The binder covers a mixed surface of helices, strands and loops on a DUF3226 domain-containing protein from an unclassified Butyrivibrio. Aromatic and aliphatic side chains lie there among charged groups and exposed backbone. The binder, a 70-residue minibinder, meets them mainly with its third helix and the loop leading into it.

Target sequence: MNKIILCEGETDAILLSYYLGKVAGWEYCKKAPDGIAIKSNTFDQSVNWYKKDDDRLLICSVGGKDKFAEFFRSTVMRPIVDAGAFSRIALVLDRDDKEIQSIEAHASSVFKPVVTTMKNNEWIKNSYMDAYGIEQAIDALLVVIPTEHQGALETLMLDSIAENSYDEAIVKRAGEFVDEMKTVASRYINGRRKEIKAHLGVTWAVQYPEKVFKLINEQILSVKWENSEVLRKCFEQLIKI

Starting binder: MSKEMEEIVKEVVKRRSEENGLSPEQEAELYERLLSNAENFVPVNPQDREDLFDKLREKLELGVDEFLAE

Co-folded model of the target and the binder:
Amino acid sequence: MNKIILCEGETDAILLSYYLGKVAGWEYCKKAPDGIAIKSNTFDQSVNWYKKDDDRLLICSVGGKDKFAEFFRSTVMRPIVDAGAFSRIALVLDRDDKEIQSIEAHASSVFKPVVTTMKNNEWIKNSYMDAYGIEQAIDALLVVIPTEHQGALETLMLDSIAENSYDEAIVKRAGEFVDEMKTVASRYINGRRKEIKAHLGVTWAVQYPEKVFKLINEQILSVKWENSEVLRKCFEQLIKI
Amino acid sequence: MSKEMEEIVKEVVKRRSEENGLSPEQEAELYERLLSNAENFVPVNPQDREDLFDKLREKLELGVDEFLAE
């Protein structure tokens, strides 16, 4: 059976593919299943297939928080309604400064008319009419990151890194540095998203100084995410995809 | 950015410039655009280098399409 995850960006996709590989046994697979033609529409998007036994998983990064509905409608909906391409669909979204219920409402609108109900960290059975007028079923999951407080992917990463007592001190000091600098560096650190990115960047600059000129995926893949209790709780339903 | 990635950018720019009859100025602008795209390219699955370059080429073709639509 085929499964699909939509996430915001390539850094999300890197973390998800690593984590699901380590914890749930998904392996990268270059070849798409026959009869499914899902491809990136813009430079900022990515589409990658994974396999586990006879099951297939597609992870798509849509290229921005405002691109989920457009990507779904233009690229994913046709395979679902024409061929029943996916049995499970998950949406991974940043919490930011929003309430969970608000995010659930937004997420439920992204996949209409295929999905009409999504709940955070809960698989919900939905039904839709296929192109032949037959009622079909699809399970839907919303994953809000972080779940327990405001933030984004970088916040989740920092929380996970700080579980190690040695690294907790580094994460704390990096955060204090950014807090101190944001009042004098407002040209560059001008918003919560940039603050948290700076926090992560400083943390990794200290942990991995030899990687300062490497691509972000090398820092991401340096962490043992599978050992994180923070990630285990956040992704406990996602690993059942 | 690796030398290999820069060569891929040059190849795509040369081919698409010829296909679309770009002026030297348009070709230079396309080159700068795609070089920037390649510098921002982050591989999701870096273990297969042939696949990595195939993914880069696909993204660069999308970048050309975006350039031409402007």
């Amino acid at each position: 059976m085929n499964k699909i995850i939509l996430c915001e960006g390539e850094t999300d996709a890197i973390l998800l593919s690593y984590y699901l590989g380590k914890v749930a046994g998904w392996e990268y697979c270059k070849k798409a299943p026959d009869g499914i033609a899902i491809k990136s529409n813009t430079f900022d998007q990515s589409v990658n297939w994974y396999k586990k036994d006879d099951d297939r998983l597609l992870i798509c990064s849509v290229g921005g928080k405002d691109k989920f509905a457009e990507f779904f409608r233009s690229t994913v909906m046709r395979p679902i309604v024409d061929a029943g391409a996916f049995s499970r669909i998950a949406l991974v979204l940043d919490r930011d400064d929003k309430e969970i219920q608000s995010i659930e409402a937004h997420a439920s609108s992204v996949f209409k008319p295929v999905v009409t109900t999504m709940k955070n960290n809960e698989w919900i059975k939905n039904s839709y009419m296929d192109a032949y007028g037959i009622e079909q079923a699809i399970d839907a999951l919303l994953v809000v990151i972080p779940t327990e407080h405001q933030g984004a992917l970088e916040t989740l990463m920092l929380d996970s890194i700080a579980e190690n007592s040695y690294d907790e001190a580094i994460v704390k000091r990096a955060g204090e540095f950014v807090d101190e600098m944001k009042t004098v560096a407002s040209r560059y650190i001008n918003g919560r998203r940039k603050e948290i990115k700076a926090h992560l960047g400083v943390t990794w600059a200290v942990q991995y100084p030899e990687k300062v000129f490497k691509l972000i995926n090398e820092q991401i893949l340096s962490v043992k995410w599978e050992n994180s209790e923070v990630l285990r709780k956040c992704f406990e339903q996602l690993i059942k995809i | 950015m690796s030398k290999e990635m820069e060569e891929i950018v040059k190849e795509v720019v040369k081919r698409r410039s010829e296909e679309n009859g770009l002026s030297p100025e348009q070709e230079a602008e396309l080159y700068e655009r795609l070089l920037s795209n390649a510098e921002n390219f982050v591989p999701v699955n870096p273990q297969d280098r042939e696949d990595l370059f195939d993914k880069l080429r696909e993204k660069l073709e999308l970048g050309v399409d975006e350039f031409l639509a402007e």

Every structure and every effect on binding here is computed, not measured, and reflects how a prediction model judges the interface. Each variant is compared with the parent sequence, meaning the best design up to that point.

## Variant 1

What happens with V to W at position 44 and E to D at position 66?

Result: Predicted affinity decreases. In the parent sequence, the binder's loop residue V44 rests against the target's A13, I14 and N48, while E66, in the third helix, hydrogen bonds to the backbone of target F43. The variant cannot be placed reliably. Tryptophan may be too bulky, aspartate too short, or both.

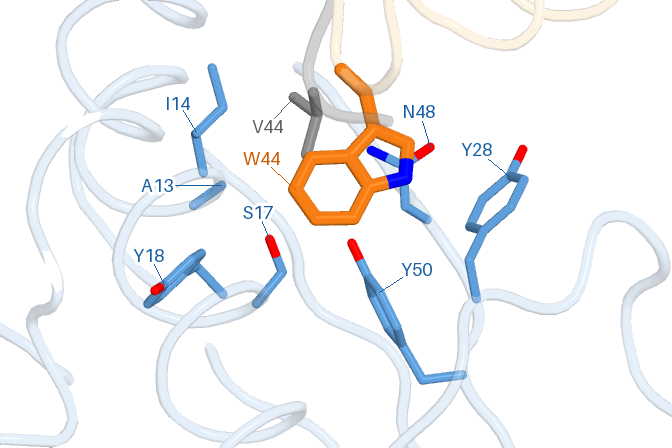
V to W at position 44 near target A13, I14 and N48, with the old side chain gray, the new one orange and target residues blue. Throughout, dashed lines are the polar contacts of just the one model drawn; the text goes by what most predictions agree on, which may be fewer bonds.

## Variant 2

How does the third helix take K to V at position 55 and K to I at position 59?

Result: Predicted binding is much weaker. Binder K55 only grazes the target, but K59 forms a salt bridge with target E10, hydrogen bonds to the backbone of F43 and Q45, and lies against F43. No dependable pose emerges. Isoleucine cannot supply those polar bonds, making it the likelier culprit.

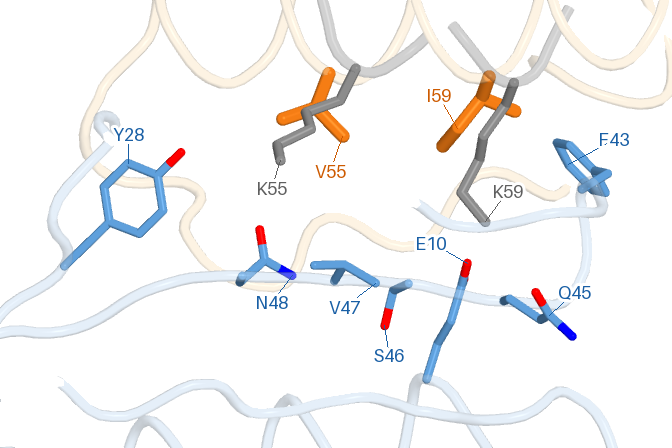
K to I at position 59 and K to V at position 55, with target E10, Y28, F43 and Q45.

## Variant 3

What about E to P at position 66 alone?

Result: The replacement is predicted to be strongly deleterious, and the binder's placement becomes uncertain. Proline cannot reproduce glutamate's hydrogen bond to the target's F43 backbone, and it may also distort the helix.

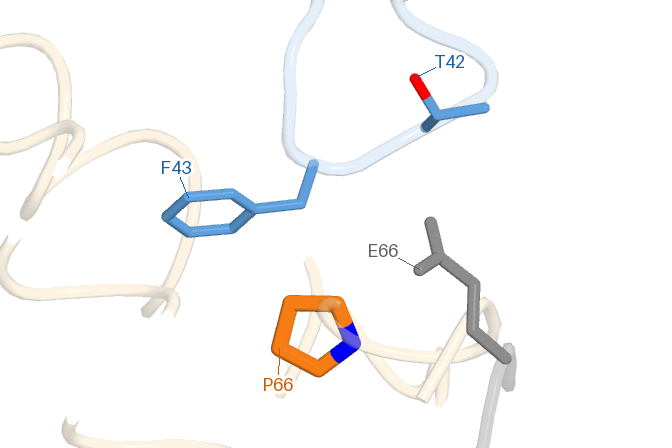
E to P at position 66, laid onto the parent's pose beside target T42 and F43.

## Variant 4

In the loop, what follows from F to Y at position 41 and Q to M at position 47?

Result: The pair is predicted to be neutral, and the parent sequence stays. Binder Y41 settles against target F43, which phenylalanine only brushed, and M47 lightly touches target Y28. The backbone of binder P43 gains a hydrogen bond to target N217, while binder D51 loses its bond to Y28. These changes may cancel.

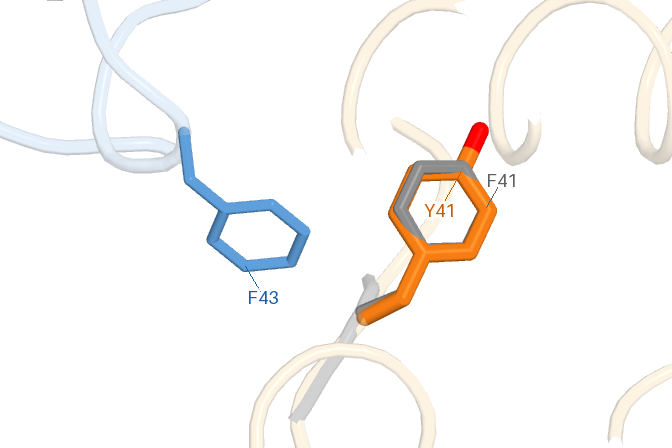
F to Y at position 41 beside target F43.

## Variant 5

Now take N to V at position 37 with E to I at position 66. How do they fare?

Result: This variant ranks far worse and has no trustworthy pose. Binder N37, in the second helix, normally leans on target F43, and E66 bonds to that residue's backbone. Isoleucine's side chain cannot hydrogen bond, a plausible cause, although valine may contribute.

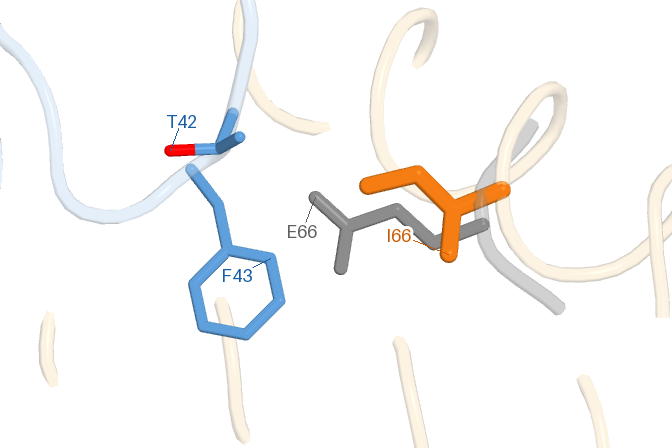
E to I at position 66 beside target T42 and F43.

## Variant 6

What do N to K at position 45 and K to A at position 59 do?

Result: They are predicted to diminish binding greatly. The binder's loop residue N45 sits against target Y28 and Y50 and hydrogen bonds to N48 and Y50. The new arrangement is unresolved, but lysine may be too long for that spot, and alanine gives up the charge that pairs with target E10.

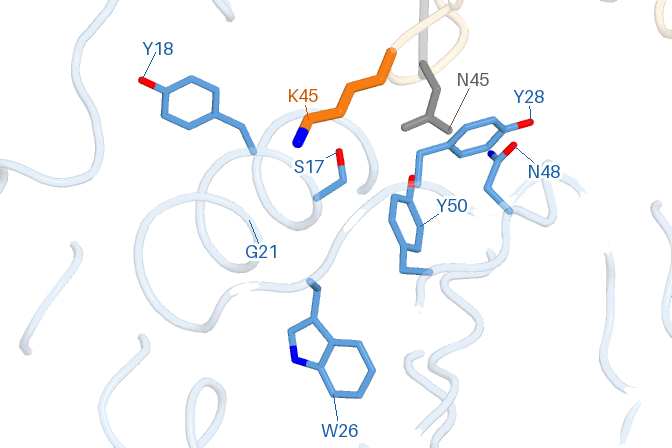
K replacing N at position 45 among target Y28, N48 and Y50.

## Variant 7

And N to R at position 45 with E to L at position 66?

Result: Predicted affinity decreases sharply, again without a reliable complex. Arginine may crowd the target's Y28 and Y50, where asparagine fitted, and leucine has no polar group for the target's F43 backbone. Either could account for the drop.

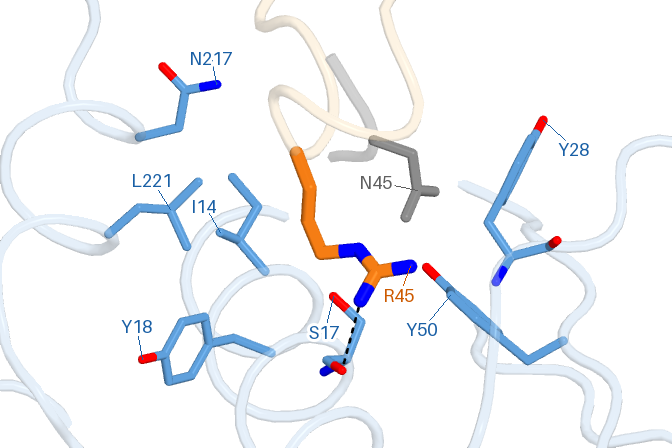
N to R at position 45 near target S17, Y28 and Y50.

## Variant 8

What comes of F to M at position 41 and K to W at position 59?

Result: The combination ranks far worse, and its position on the target is unclear. Binder F41 makes only glancing contact with target F43 and L215, so suspicion falls on tryptophan, which puts a large uncharged ring where lysine reached target E10.

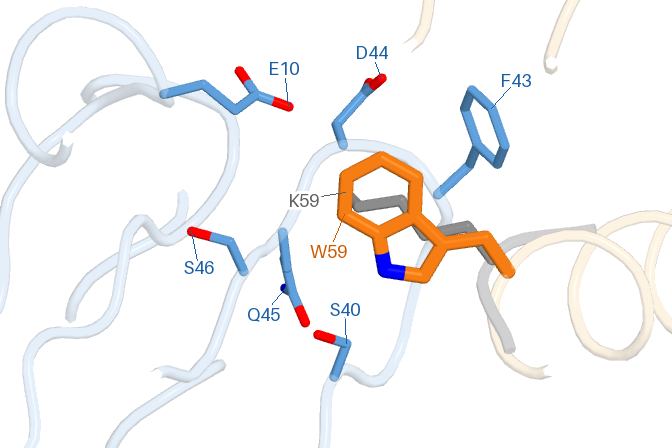
K to W at position 59 near target E10, F43 and Q45.

## Variant 9

How does the loop respond to P to T at position 43 and N to M at position 45?

Result: Predicted binding is weaker. Binder T43 trades proline's packing on target L215 and N217 for a backbone hydrogen bond to N217. Binder M45 contacts target L221, abandoning Y28, N48 and Y50, and V42 shifts from target N217 toward E10. The loop appears to reseat less favorably, despite new contacts between binder K55 and target Y28.

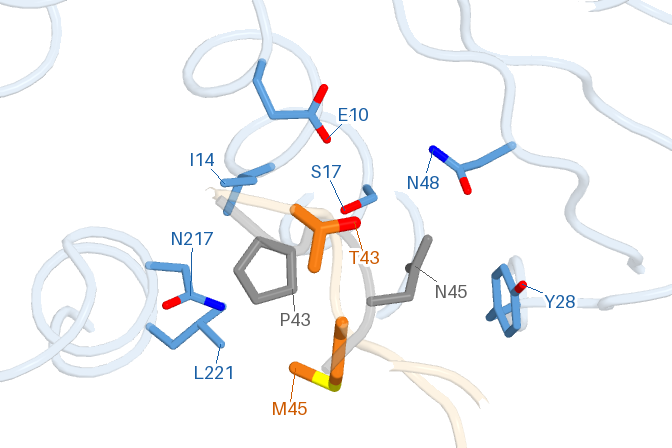
N to M at position 45 and P to T at position 43, with target Y28, N48, N217 and L221.

## Variant 10

What is the effect of F to I at position 41 and V to I at position 44?

Result: These replacements are predicted to be deleterious. Binder I41 only skims target L215, and I44 keeps target I14 and N48 but exchanges A13 for Y28. Binder N45 loses its hydrogen bonds, although D48 gains a salt bridge with target K30. Even slightly more bulk at 44 may displace the loop, but that replacement is not tested alone.

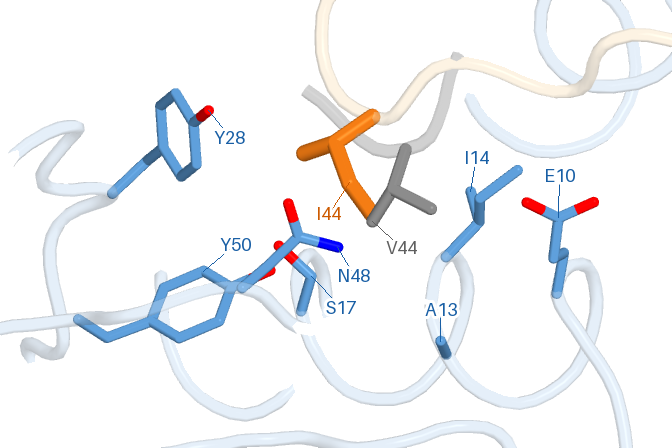
V to I at position 44 among target A13, I14, Y28 and N48.

## Variant 11

What does N to T at position 45 do by itself?

Result: Predicted affinity increases, and this variant becomes the parent sequence. Threonine stays against target Y28 and Y50, though asparagine's hydrogen bonds to N48 and Y50 disappear. The contacts alone do not explain the gain. A compact side chain may suit this spot, consistent with the poorer showing of variants carrying lysine, arginine or methionine.

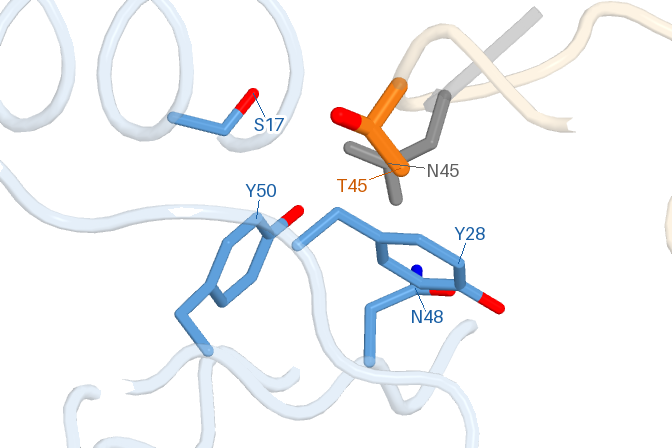
N to T at position 45 with target S17, Y28, N48 and Y50.

## Variant 12

Where do N to K at position 37 and G to A at position 63 lead?

Result: The pair is predicted to boost binding, and both replacements are carried forward. Binder K37 lies against target F43, as asparagine did, and A63 just reaches the same ring, where glycine had no lasting contact. Alanine also generally stabilizes a helix relative to glycine. Either replacement could be responsible.

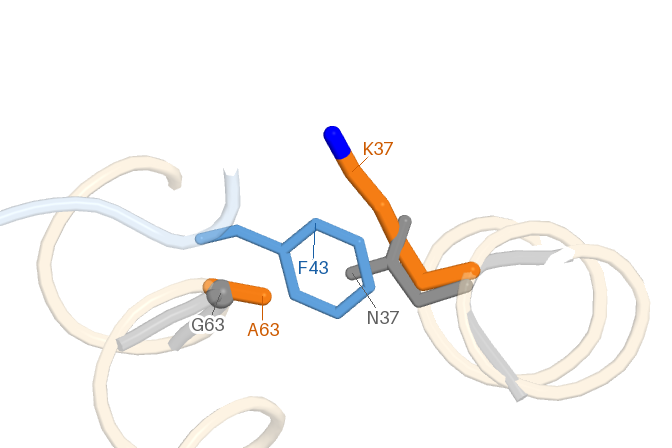
N to K at position 37 and G to A at position 63 around target F43.

## Variant 13

What changes with S to D at position 36 and D to E at position 54?

Result: Predicted binding is about the same, so neither is kept. Binder position 36, in the second helix, stays clear of the target. In the third helix, E54 preserves aspartate's salt bridge with target K30, which seems to accept either acid. A new contact between binder P46 and target L221 brings no evident benefit.

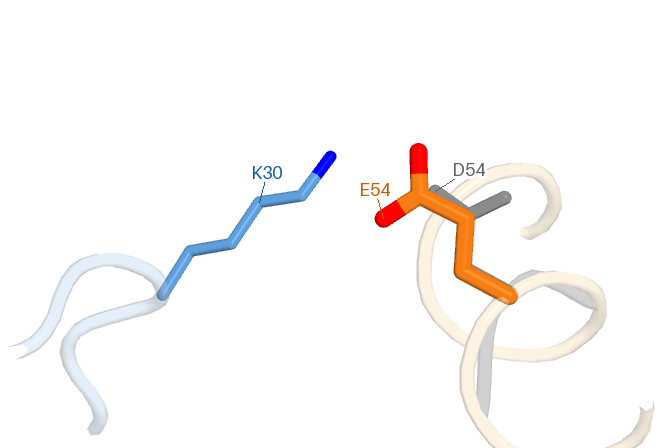
D to E at position 54 beside target K30.

## Variant 14

How do K to R at position 37 and E to M at position 66 compare with the parent sequence?

Result: They rank far worse. Binder R37 still rests on target F43, whereas M66 scarcely meets it and lacks glutamate's backbone hydrogen bond. That missing bond is the more likely explanation.

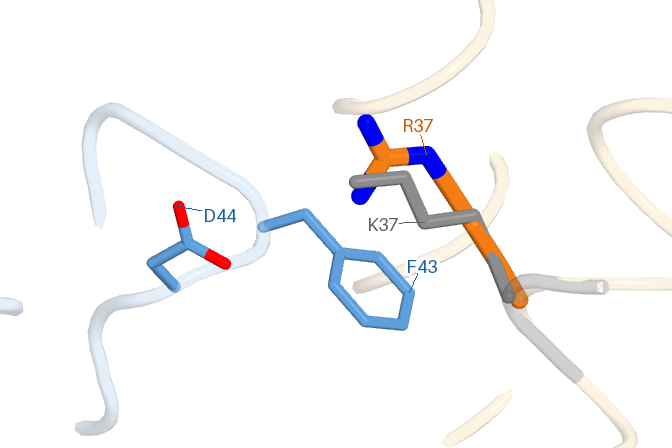
K to R at position 37 near target F43 and D44.

## Variant 15

What happens with K to R at position 59 alone?

Result: The replacement is predicted to diminish binding. Arginine retains the salt bridge with target E10 and the packing and backbone bond at F43, but misses the backbone of Q45. Binder A63 moves against F43, while D54 loses its salt bridge with target K30. Charge alone seems insufficient, and lysine's smaller tip probably fits this site better.

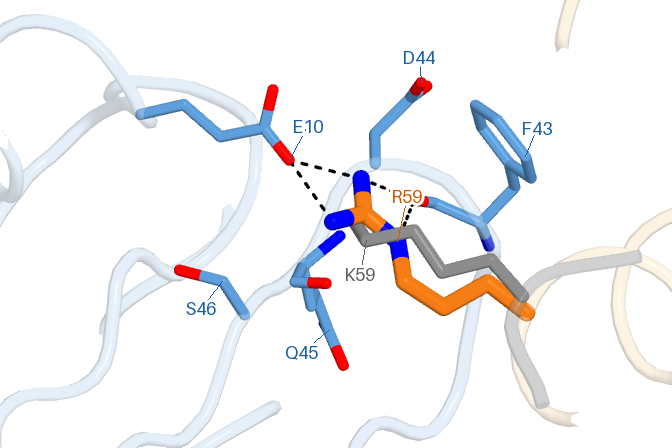
K to R at position 59 with target E10, F43 and Q45.

## Variant 16

What about D to Q at position 51 with E to I at position 66?

Result: Predicted affinity decreases steeply. In the third helix, binder Q51 still touches target Y28 but loses aspartate's hydrogen bond to it and the contact with K30. Binder I66 merely grazes target N41, T42 and F43. Both positions give up polar bonds, so the cost cannot be assigned to just one.

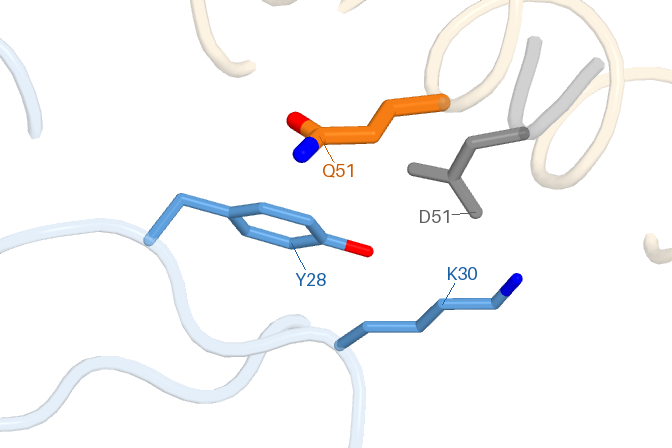
D to Q at position 51 near target Y28 and K30.

## Variant 17

What results from Q to M at position 47 and K to D at position 55?

Result: The pair is predicted to be beneficial and joins the parent sequence. Binder M47 lies against target Y28, as glutamine does by this stage. Binder D55 has no persistent contact, giving up lysine's hydrogen bonds to target N48 and the V47 backbone.

Elsewhere, the backbone of binder V44 bonds to target S17, P46 meets L221 and A63 meets F43, while binder P43 leaves N217 and D51 leaves Y28. The benefit may come from this resettling. M47 also appeared in neutral variant 4, but in a different background, so neither replacement earns sole credit.

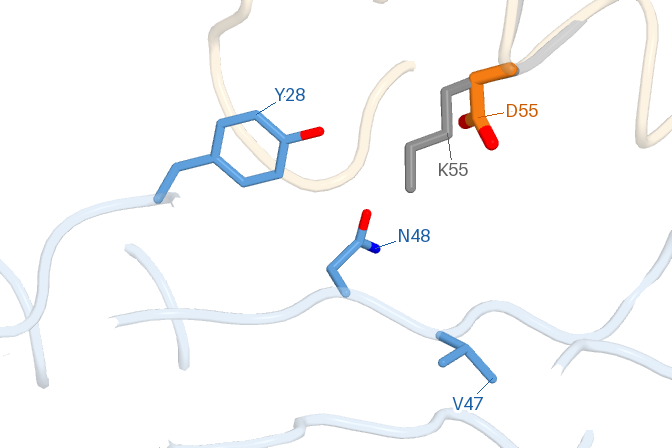
K to D at position 55 near target Y28, V47 and N48.

## Variant 18

How do L to F at position 62 and E to K at position 66 perform?

Result: Predicted binding is far weaker. In the third helix, binder F62 keeps leucine's contacts with target S40, N41 and T42 and adds F43. Binder K66, however, loses hold of T42 and the F43 backbone. The V44 bond to target S17 and the A63 contact with F43 also vanish. The charge reversal probably outweighs any added packing.

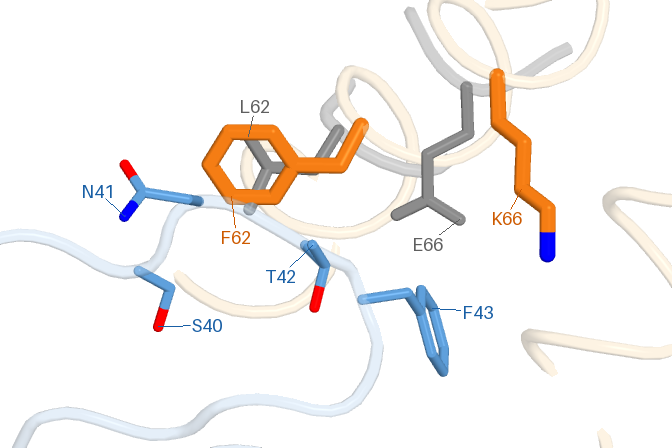
L to F at position 62 and E to K at position 66 along target S40, N41, T42 and F43.

## What the target wants

The best design is variant 17, which ranks far better than the start and has a confidently predicted interface. It carries K37, T45, M47, D55 and A63.

Final binder: MSKEMEEIVKEVVKRRSEENGLSPEQEAELYERLLSKAENFVPVTPMDREDLFDDLREKLELAVDEFLAE

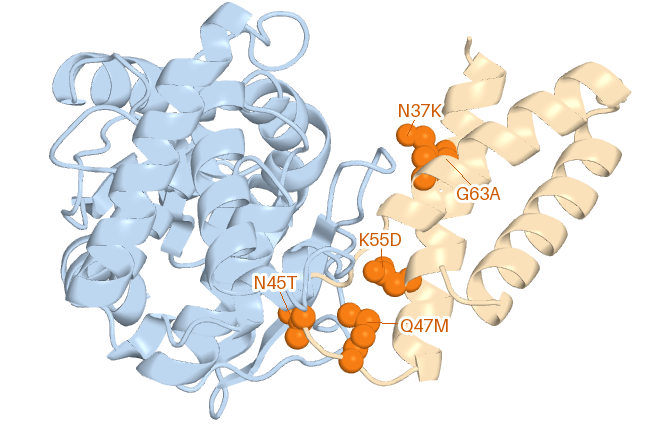
The final complex, with the target pale blue, the binder pale orange and side chains that differ from the start as orange spheres.

Around the target's F43 loop, the predictions favor lysine at binder position 59, reaching target E10 and the F43 and Q45 backbone, and glutamate at 66, bonding to the F43 backbone. Every variant that alters either ranks worse, though most include a second replacement. Binder K37, L62 and A63 supply the surrounding packing.

In the binder's loop, the predictions favor compact side chains. V44 sits on target A13 and I14, and T45 lies against Y28 and Y50, hydrogen bonding to S17 and Y50 in the final model. Binder V42 covers target L215 to N217, with P46 on L221 and M47 on Y28. Acids at binder positions 51 and 54 pair with target K30, and either length seems acceptable at 54.

The predictions argue against extra bulk at binder position 44, long side chains at 45, and trading the polar bonds of 59 or 66 for hydrophobic contact, or even for a similar residue of the same charge.